How can a nanobody grip a stretch of β-sheet that is mostly polar? The site on this target, a DUF1508 domain-containing protein from Luteibacter, mixes acidic side chains with arginine, small hydroxyl-bearing residues and scattered hydrophobic groups, with a helix alongside. Polar groups are comfortable in water, so a binder that covers them has to replace the interactions they give up.

Target sequence: MGHDLDEESRIDVECLRDSSAHDVPRFTWDYRVFARDGTTIIDTSDSGGVSYDSQKMAMSEGWRMARESLARLDR

Starting nanobody: QLQLVESGGGLVQPGGSLRLSCEASGFTVSEYIIGWYRQAPGKQRELVAFILRRGRPYYADSVKGRFTISRDNAKNTVYLQMNSLRPEDTAIYYCAKEEGNIVNLDDDDAAYWGKGTPVTVSS

Structure prediction before any mutation:
């Protein structure tokens, strides 16, 4: 019985409040995808120049992007 | 035309410090993930550090706490401050522009590599 980590344990997504001055808060994301060893980063990215109206939107998009990355890399 | 130029390498005693520079032209460094890699003779190239587009840094365990990656957008330059240098840090250091969202030591899909700057740590 090996420790094949499930999808959620191989992905770390963070939501960050955009530090730019705005009337309304904006949110951004970054993610890390780990190898099956649970510690080696095999992919990472962030939202770049894109920001979101809410923490929920940023987290949802970050998770979507991270899951697509893991699926591509786990072949 | 895209170009990355590394500089700042040299000979230094153990415990010493060096600051490497990676000056980019033809693209804006803050729009890409920029990484520092190193390759010692007879060894595979390995990741040292990278900086995300929004500026969050990451470090290999072997350099964490000793090396600092940073970016100066006005100069379109990424730096690697290397402190408490050890003989095992001896290598040619390369910076690279990452096109994808992949950090991969065995992959040439980084869109551009510099020519490298040699660092020798020896007493």
């Amino acid at each position: 019985m090996g420790h094949d980590l499930d999808e959620e344990s191989r992905i770390d997504v963070e939501c960050l409040r955009d530090s730019s001055a705005h009337d309304v808060p904006r949110f951004t994301w970054d993610y890390r995808v780990f190898a099956r060893d649970g510690t080696t980063i095999i992919d990472t990215s962030d939202s770049g120049g894109v920001s979101y109206d809410s923490q929920k939107m940023a987290m949802s998009e970050g998770w979507r992007m991270a899951r697509e990355s893991l699926a591509r890399l786990d072949r | 035309q895209l170009q990355l130029v590394e500089s700042g390498g040299g000979l230094v005693q153990p415990g010493g410090s060096l600051r490497l520079s990676c000056e980019a032209s033809g693209f804006t460094v803050s729009e890409y993930i920029i990484g520092w890699y190193r390759q010692a003779p007879g060894k595979q190239r390995e990741l040292v550090a990278f900086i995300l587009r929004r500026g969050r840094p990451y470090y290999a365990d072997s350099v964490k706490g000793r090396f600092t990656i940073s970016r100066d957008n006005a100069k379109n330059t990424v730096y690697l401050q290397m402190n408490s240098l050890r003989p095992e840090d001896t290598a040619i250091y390369y910076c690279a522009k990452e096109e994808g969202n992949i950090v991969n030591l065995d992959d040439d899909d980084a869109a551009y590599w510099g020519k490298g700057t040699p660092v020798t740590v020896s007493s």

All structures and outcomes here were determined computationally, not measured by experiment. Residues are numbered sequentially along each chain, not by an antibody scheme, and all mutations are in the nanobody. Each design is compared with the parent sequence, meaning the best design up to that point.

## Design 1: positions 52 and 101

Mutating L to W at position 52 and N to D at position 101 is strongly disfavored by the calculation. In the parent, L52 in CDR2 rests against target D30 and D46, while N101 in CDR3 hydrogen-bonds to target S45 and pairs its backbone with that of target T44. The variant has no reliable pose, so its contacts are unknown. Tryptophan may be too bulky, and aspartate may be repelled by the acidic surface, but their effects cannot be separated.

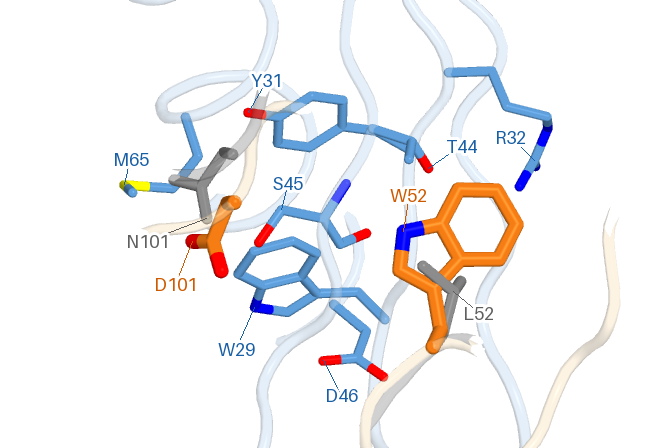
L to W at position 52 and N to D at position 101 are overlaid on the parent pose near target T44, S45 and D46, with old side chains gray, new ones orange and target residues blue. Each close-up shows one of several predicted models, with close polar atoms joined by dashes; the text follows the consensus of the predictions, so the two can differ.

## Design 2: position 101

Changing N to I at position 101 makes essentially no difference to the calculation, and the parent sequence is kept. The hydrogen bonds from this position to target T44 and S45 disappear, and the isoleucine only grazes target I42 and D43. This suggests that the asparagine's bonds are dispensable.

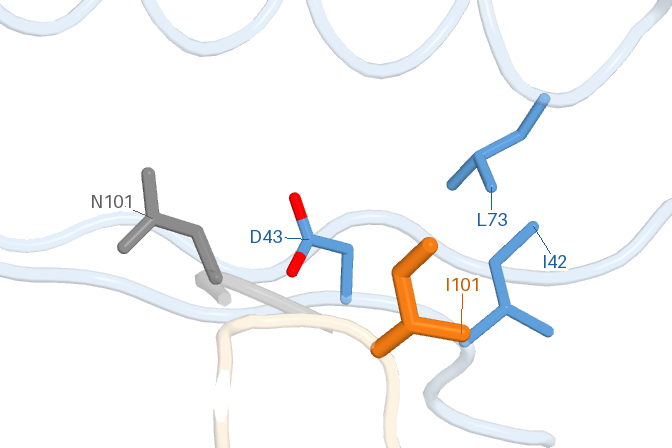
N to I at position 101, with the parent overlaid on the new pose, near target I42, D43 and L73.

## Design 3: positions 52 and 101

L to D at position 52, combined with N to L at position 101, is heavily disfavored. No dependable complex emerges. The new aspartate would sit where leucine meets target D30 and D46, so charge repulsion is a plausible cause, although the CDR3 mutation may contribute.

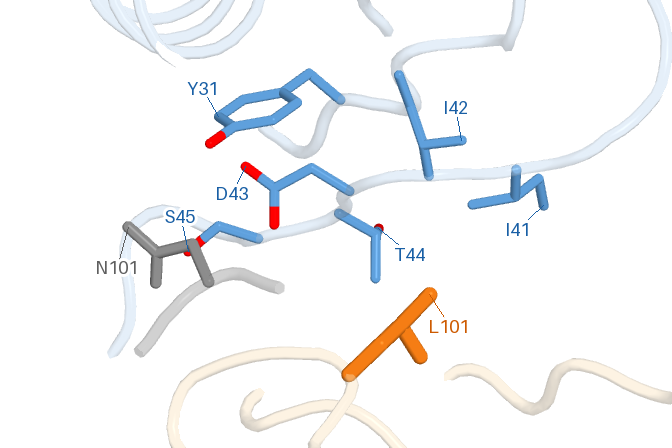
N to L at position 101, overlaid on the parent pose, near target D43, T44 and S45.

## Design 4: position 53

With R to Y at position 53, the design is strongly disfavored. The parent's R53, in CDR2, forms a salt bridge and backbone-mediated hydrogen bonds with target D46, hydrogen-bonds to target S45 and lies against target G48. The tyrosine variant cannot be placed with confidence. A rigid, neutral ring probably cannot stand in for a flexible, positively charged donor.

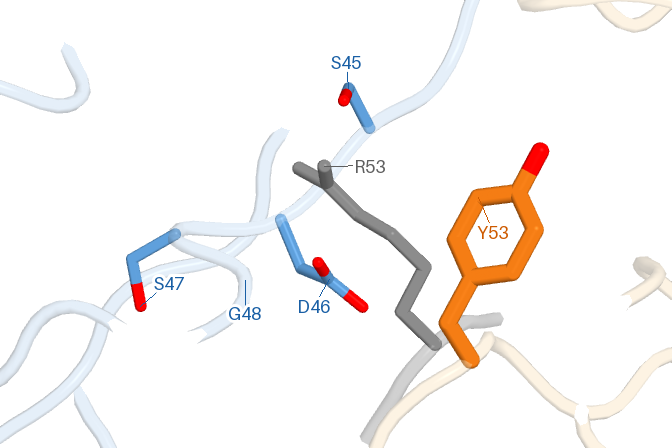
R to Y at position 53, beside target S45, D46, S47 and G48.

## Design 5: positions 33 and 101

Pairing I to L at position 33 with N to Q at position 101 is disfavored by a wide margin. In the parent, I33 in CDR1 and N101 both touch target T44, and the variant's contacts are unresolved. Both mutations look conservative, but a shifted branch point or a longer amide side chain could disturb the fit against this strand. Neither is tested alone.

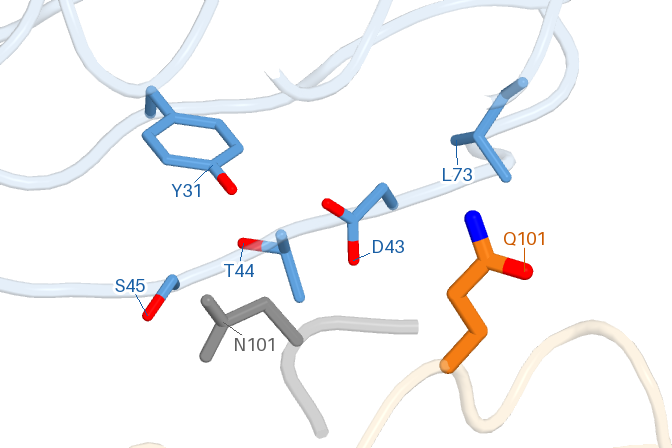
N to Q at position 101, overlaid on the parent pose, near target D43, T44 and S45.

## Design 6: position 53

Mutating R to E at position 53 is sharply disfavored, and it leaves no trustworthy pose. The charge reversal replaces a salt-bridge partner of target D46 with another carboxylate, which likely turns attraction into repulsion.

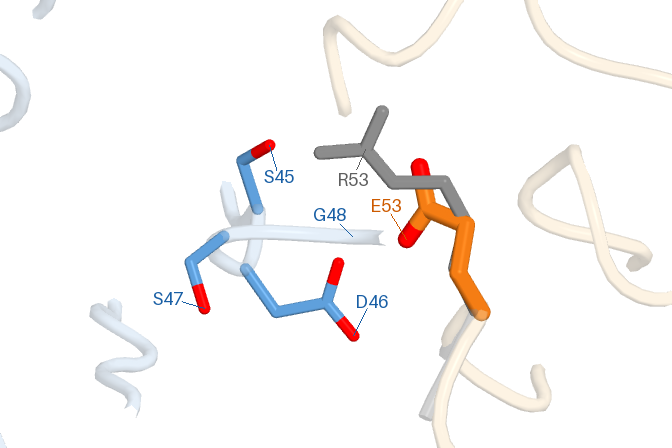
R to E at position 53, overlaid on the parent pose, beside target S45, D46 and G48.

## Design 7: position 54

R to K at position 54 is strongly disfavored by the calculation. R54 in CDR2 forms a salt bridge with target D18, lies against target T28, D46 and G48, and hydrogen-bonds to the latter two. The lysine variant is not reliably positioned. Because lysine keeps the charge, the result suggests that the reach or the flat, hydrogen-bonding guanidinium group of arginine also matters.

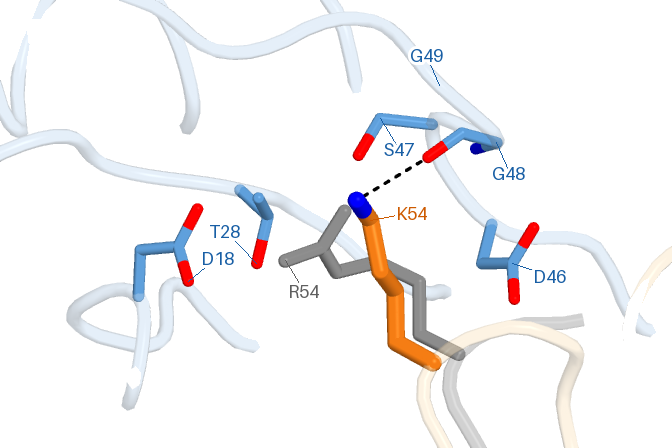
R to K at position 54, among target D18, T28, D46 and G48.

## Design 8: positions 56 and 102

Combining R to K at position 56 with I to H at position 102 is heavily disfavored. In the parent, R56 in CDR2 bridges target E14 and D30, while I102 in CDR3 touches target L73 and hydrogen-bonds through its backbone to target D43. Without a dependable new pose, the cause is uncertain. Lysine may span the acids less well, or histidine may be too polar beside the target's leucine.

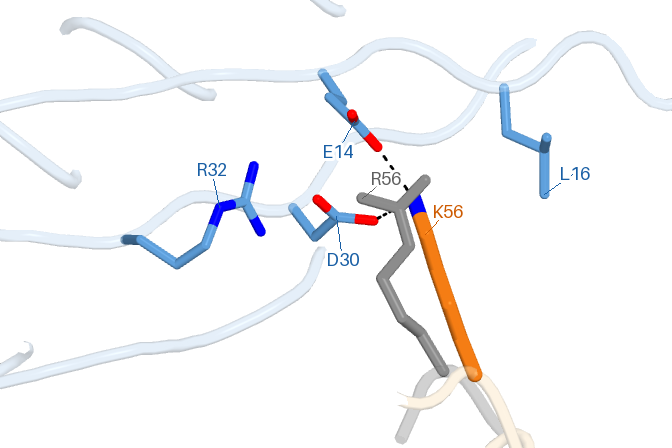
R to K at position 56, near target E14, L16, D30 and R32.

## Design 9: position 50

Changing F to H at position 50 is disfavored. F50, at the start of CDR2, sits against target T44, and the calculation cannot say where the histidine ends up. Its smaller, more polar ring may cover the threonine less effectively.

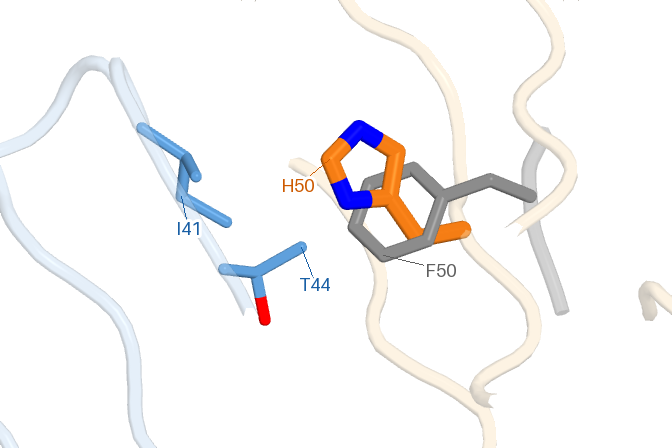
F to H at position 50, beside target I41 and T44.

## Design 10: position 53

R to L at position 53 is disfavored, though less severely than tyrosine or glutamate there. The pose is again uncertain. Leucine could mimic the hydrocarbon stem of arginine, but none of these replacements can form the salt bridge to target D46, which is probably their shared weakness.

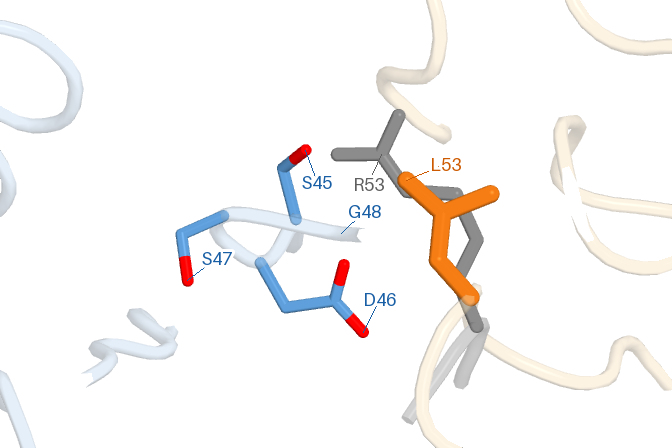
R to L at position 53, beside target S45, D46 and G48.

## Design 11: position 52

The single mutation L to F at position 52 is strongly disfavored. It yields no reliable complex even though the side chain stays hydrophobic. The space that leucine fills against target D30 and D46 may not accommodate an aromatic ring, which would also fit the tryptophan result in design 1.

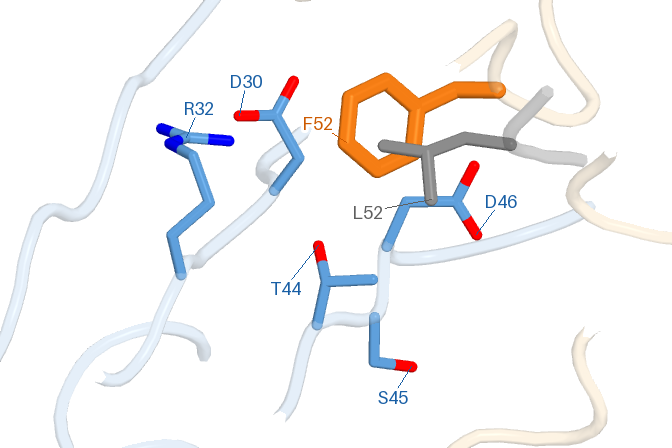
L to F at position 52, near target D30, R32, T44 and D46.

## Design 12: positions 52 and 56

L to F at position 52, now with R to S at position 56, is disfavored by a large margin. The new contacts cannot be assigned, but serine is neutral and probably too short to reach target E14 and D30. Shrinking this nearby residue does not rescue the phenylalanine, whose own large penalty hides any cost of the serine.

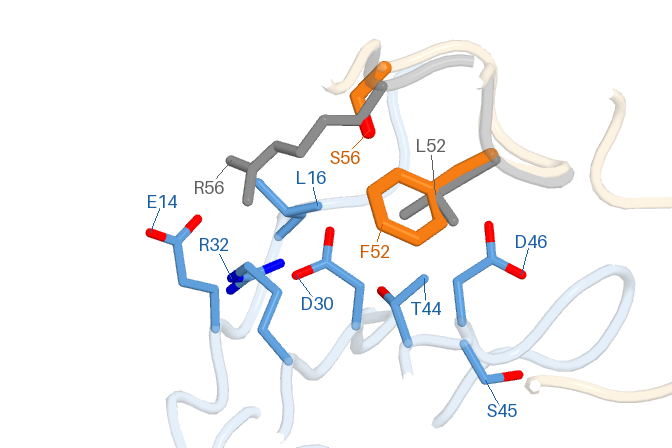
L to F at position 52 and R to S at position 56, overlaid on the parent pose, near target E14, D30 and D46.

## Design 13: positions 53 and 102

R to Y at position 53 together with I to N at position 102 is strongly disfavored, with no credible pose. The tyrosine, which removes the salt bridge to target D46, is enough to account for this, as design 4 shows. Whether asparagine also weakens the contact with target L73 remains open.

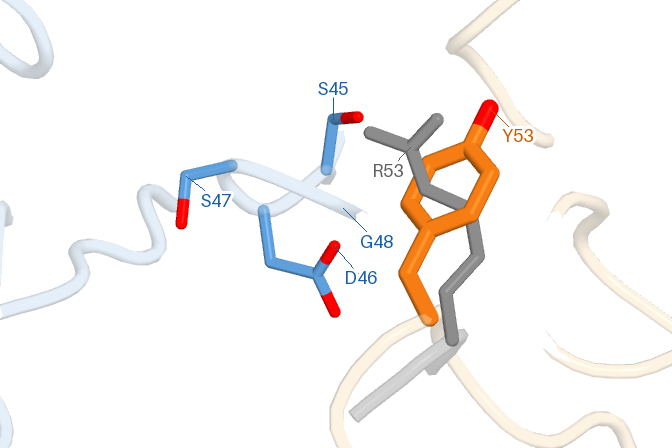
R to Y at position 53, near target S45, D46 and G48.

## Design 14: position 106

Mutating D to L at position 106 is favored by the calculation, and this design becomes the parent sequence. Neither residue at this CDR3 position keeps a stable contact with the target. Nearby, the backbone of binder I102 trades its hydrogen bond to target D43 for one to the backbone of target I42. The contacts do not clearly explain the gain. Removing a negative charge may ease the approach to an acidic target, or the loop may settle differently.

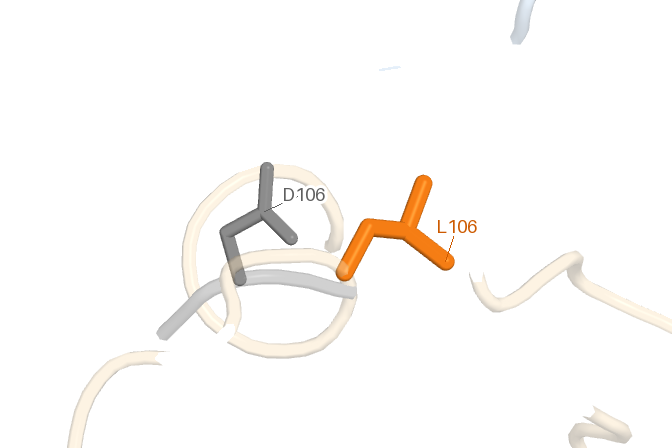
D to L at position 106, with no target residue near enough to draw.

## Design 15: positions 56 and 58

On the new parent, R to H at position 56 with Y to F at position 58 is heavily disfavored. R56 bridges target E14 and D30 and touches target L16, while Y58 in CDR2 leans on target R32 and hydrogen-bonds to it. The variant's placement is unresolved. A mostly neutral histidine could relieve repulsion from target R32, but it would likely forfeit the salt bridges, and phenylalanine lacks the tyrosine hydroxyl. Either loss could be responsible.

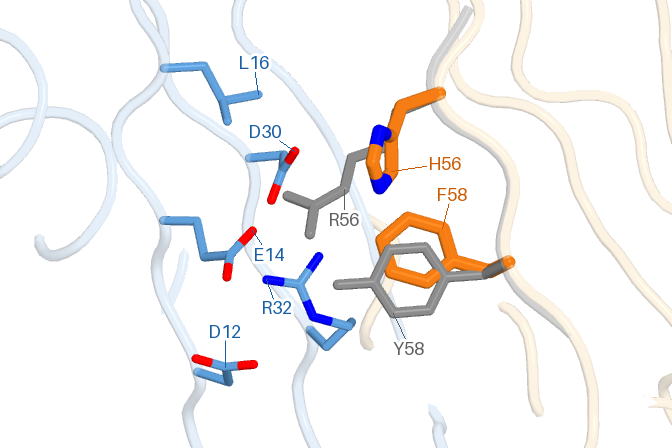
R to H at position 56 and Y to F at position 58, overlaid on the parent pose, near target E14, L16, D30 and R32.

## Design 16: positions 98 and 103

E to G at position 98 with V to I at position 103 is strongly favored, and both CDR3 mutations join L106 in the parent sequence. E98 had held a negative charge near target D43, whereas glycine makes no lasting contact. V103 had touched target I42 and paired with its backbone, whereas the larger isoleucine lies against target D43 and L73.

The interface also adjusts elsewhere. Binder Y58 gains contact with target I41 and a hydrogen bond to target T44, and the backbone of binder G100 bonds to target S45. Binder I33, F50 and L52 lose contact with target T44, I41 and D30, respectively. Relief of repulsion and better packing toward the helix are both plausible, and neither mutation can be credited alone.

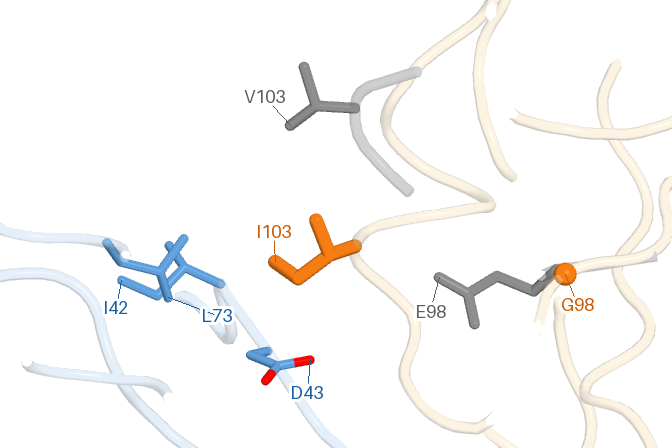
E to G at position 98 and V to I at position 103, with the previous parent overlaid on the new pose, near target I42, D43 and L73.

## Design 17: position 31

E to K at position 31 is neither favored nor disfavored, so it is not carried forward. This CDR1 position has no persistent target contact before or after. Simply making the nanobody more positive does not appear to be enough.

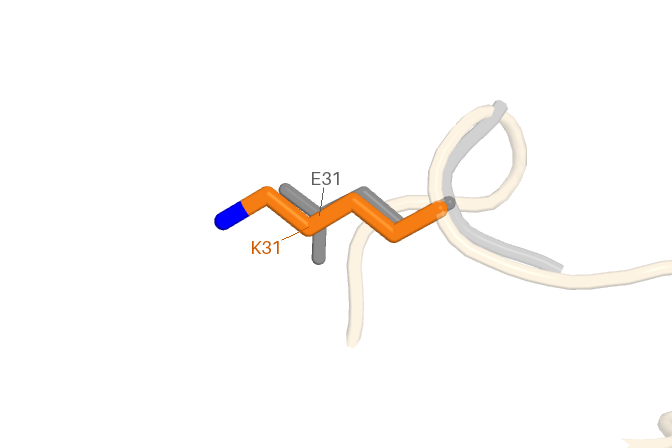
E to K at position 31, with no target residue near enough to draw.

## What the target asks of a binder

The best sequence overall is design 16: QLQLVESGGGLVQPGGSLRLSCEASGFTVSEYIIGWYRQAPGKQRELVAFILRRGRPYYADSVKGRFTISRDNAKNTVYLQMNSLRPEDTAIYYCAKGEGNIINLLDDDAAYWGKGTPVTVSS

It carries E to G at position 98, V to I at position 103 and D to L at position 106. The calculation strongly favors it over the starting nanobody and predicts its interface with confidence.

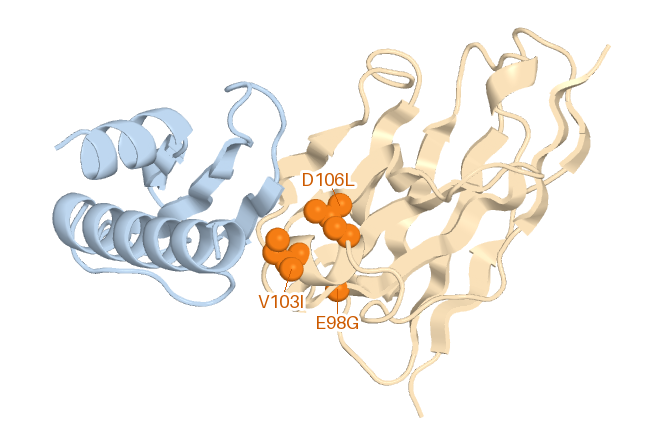
The final complex, with the target pale blue, the nanobody pale orange and the side chains that differ from the start as orange spheres.

The predictions favor CDR2 arginines that meet the target's acids: R53 with target D46, R54 with target D18, and R56 with target E14 and D30. Even lysine is disfavored at position 54, while the evidence at position 56 comes only from paired mutations. Around these charges, the favored designs keep leucine at position 52, phenylalanine at position 50 against target T44, and tyrosine at position 58 against target R32.

In CDR3, the model favors backbone hydrogen bonds from G100 and I102 to the target strand running from D43 to S45. It also favors glycine at position 98 together with an isoleucine at position 103 that reaches target L73, and leucine over aspartate at position 106. Position 101 tolerates isoleucine, at least in the starting sequence. The predictions argue against aromatic bulk at position 52, histidine at position 50, replacement of the CDR2 arginines, and acidic side chains close to the target's own.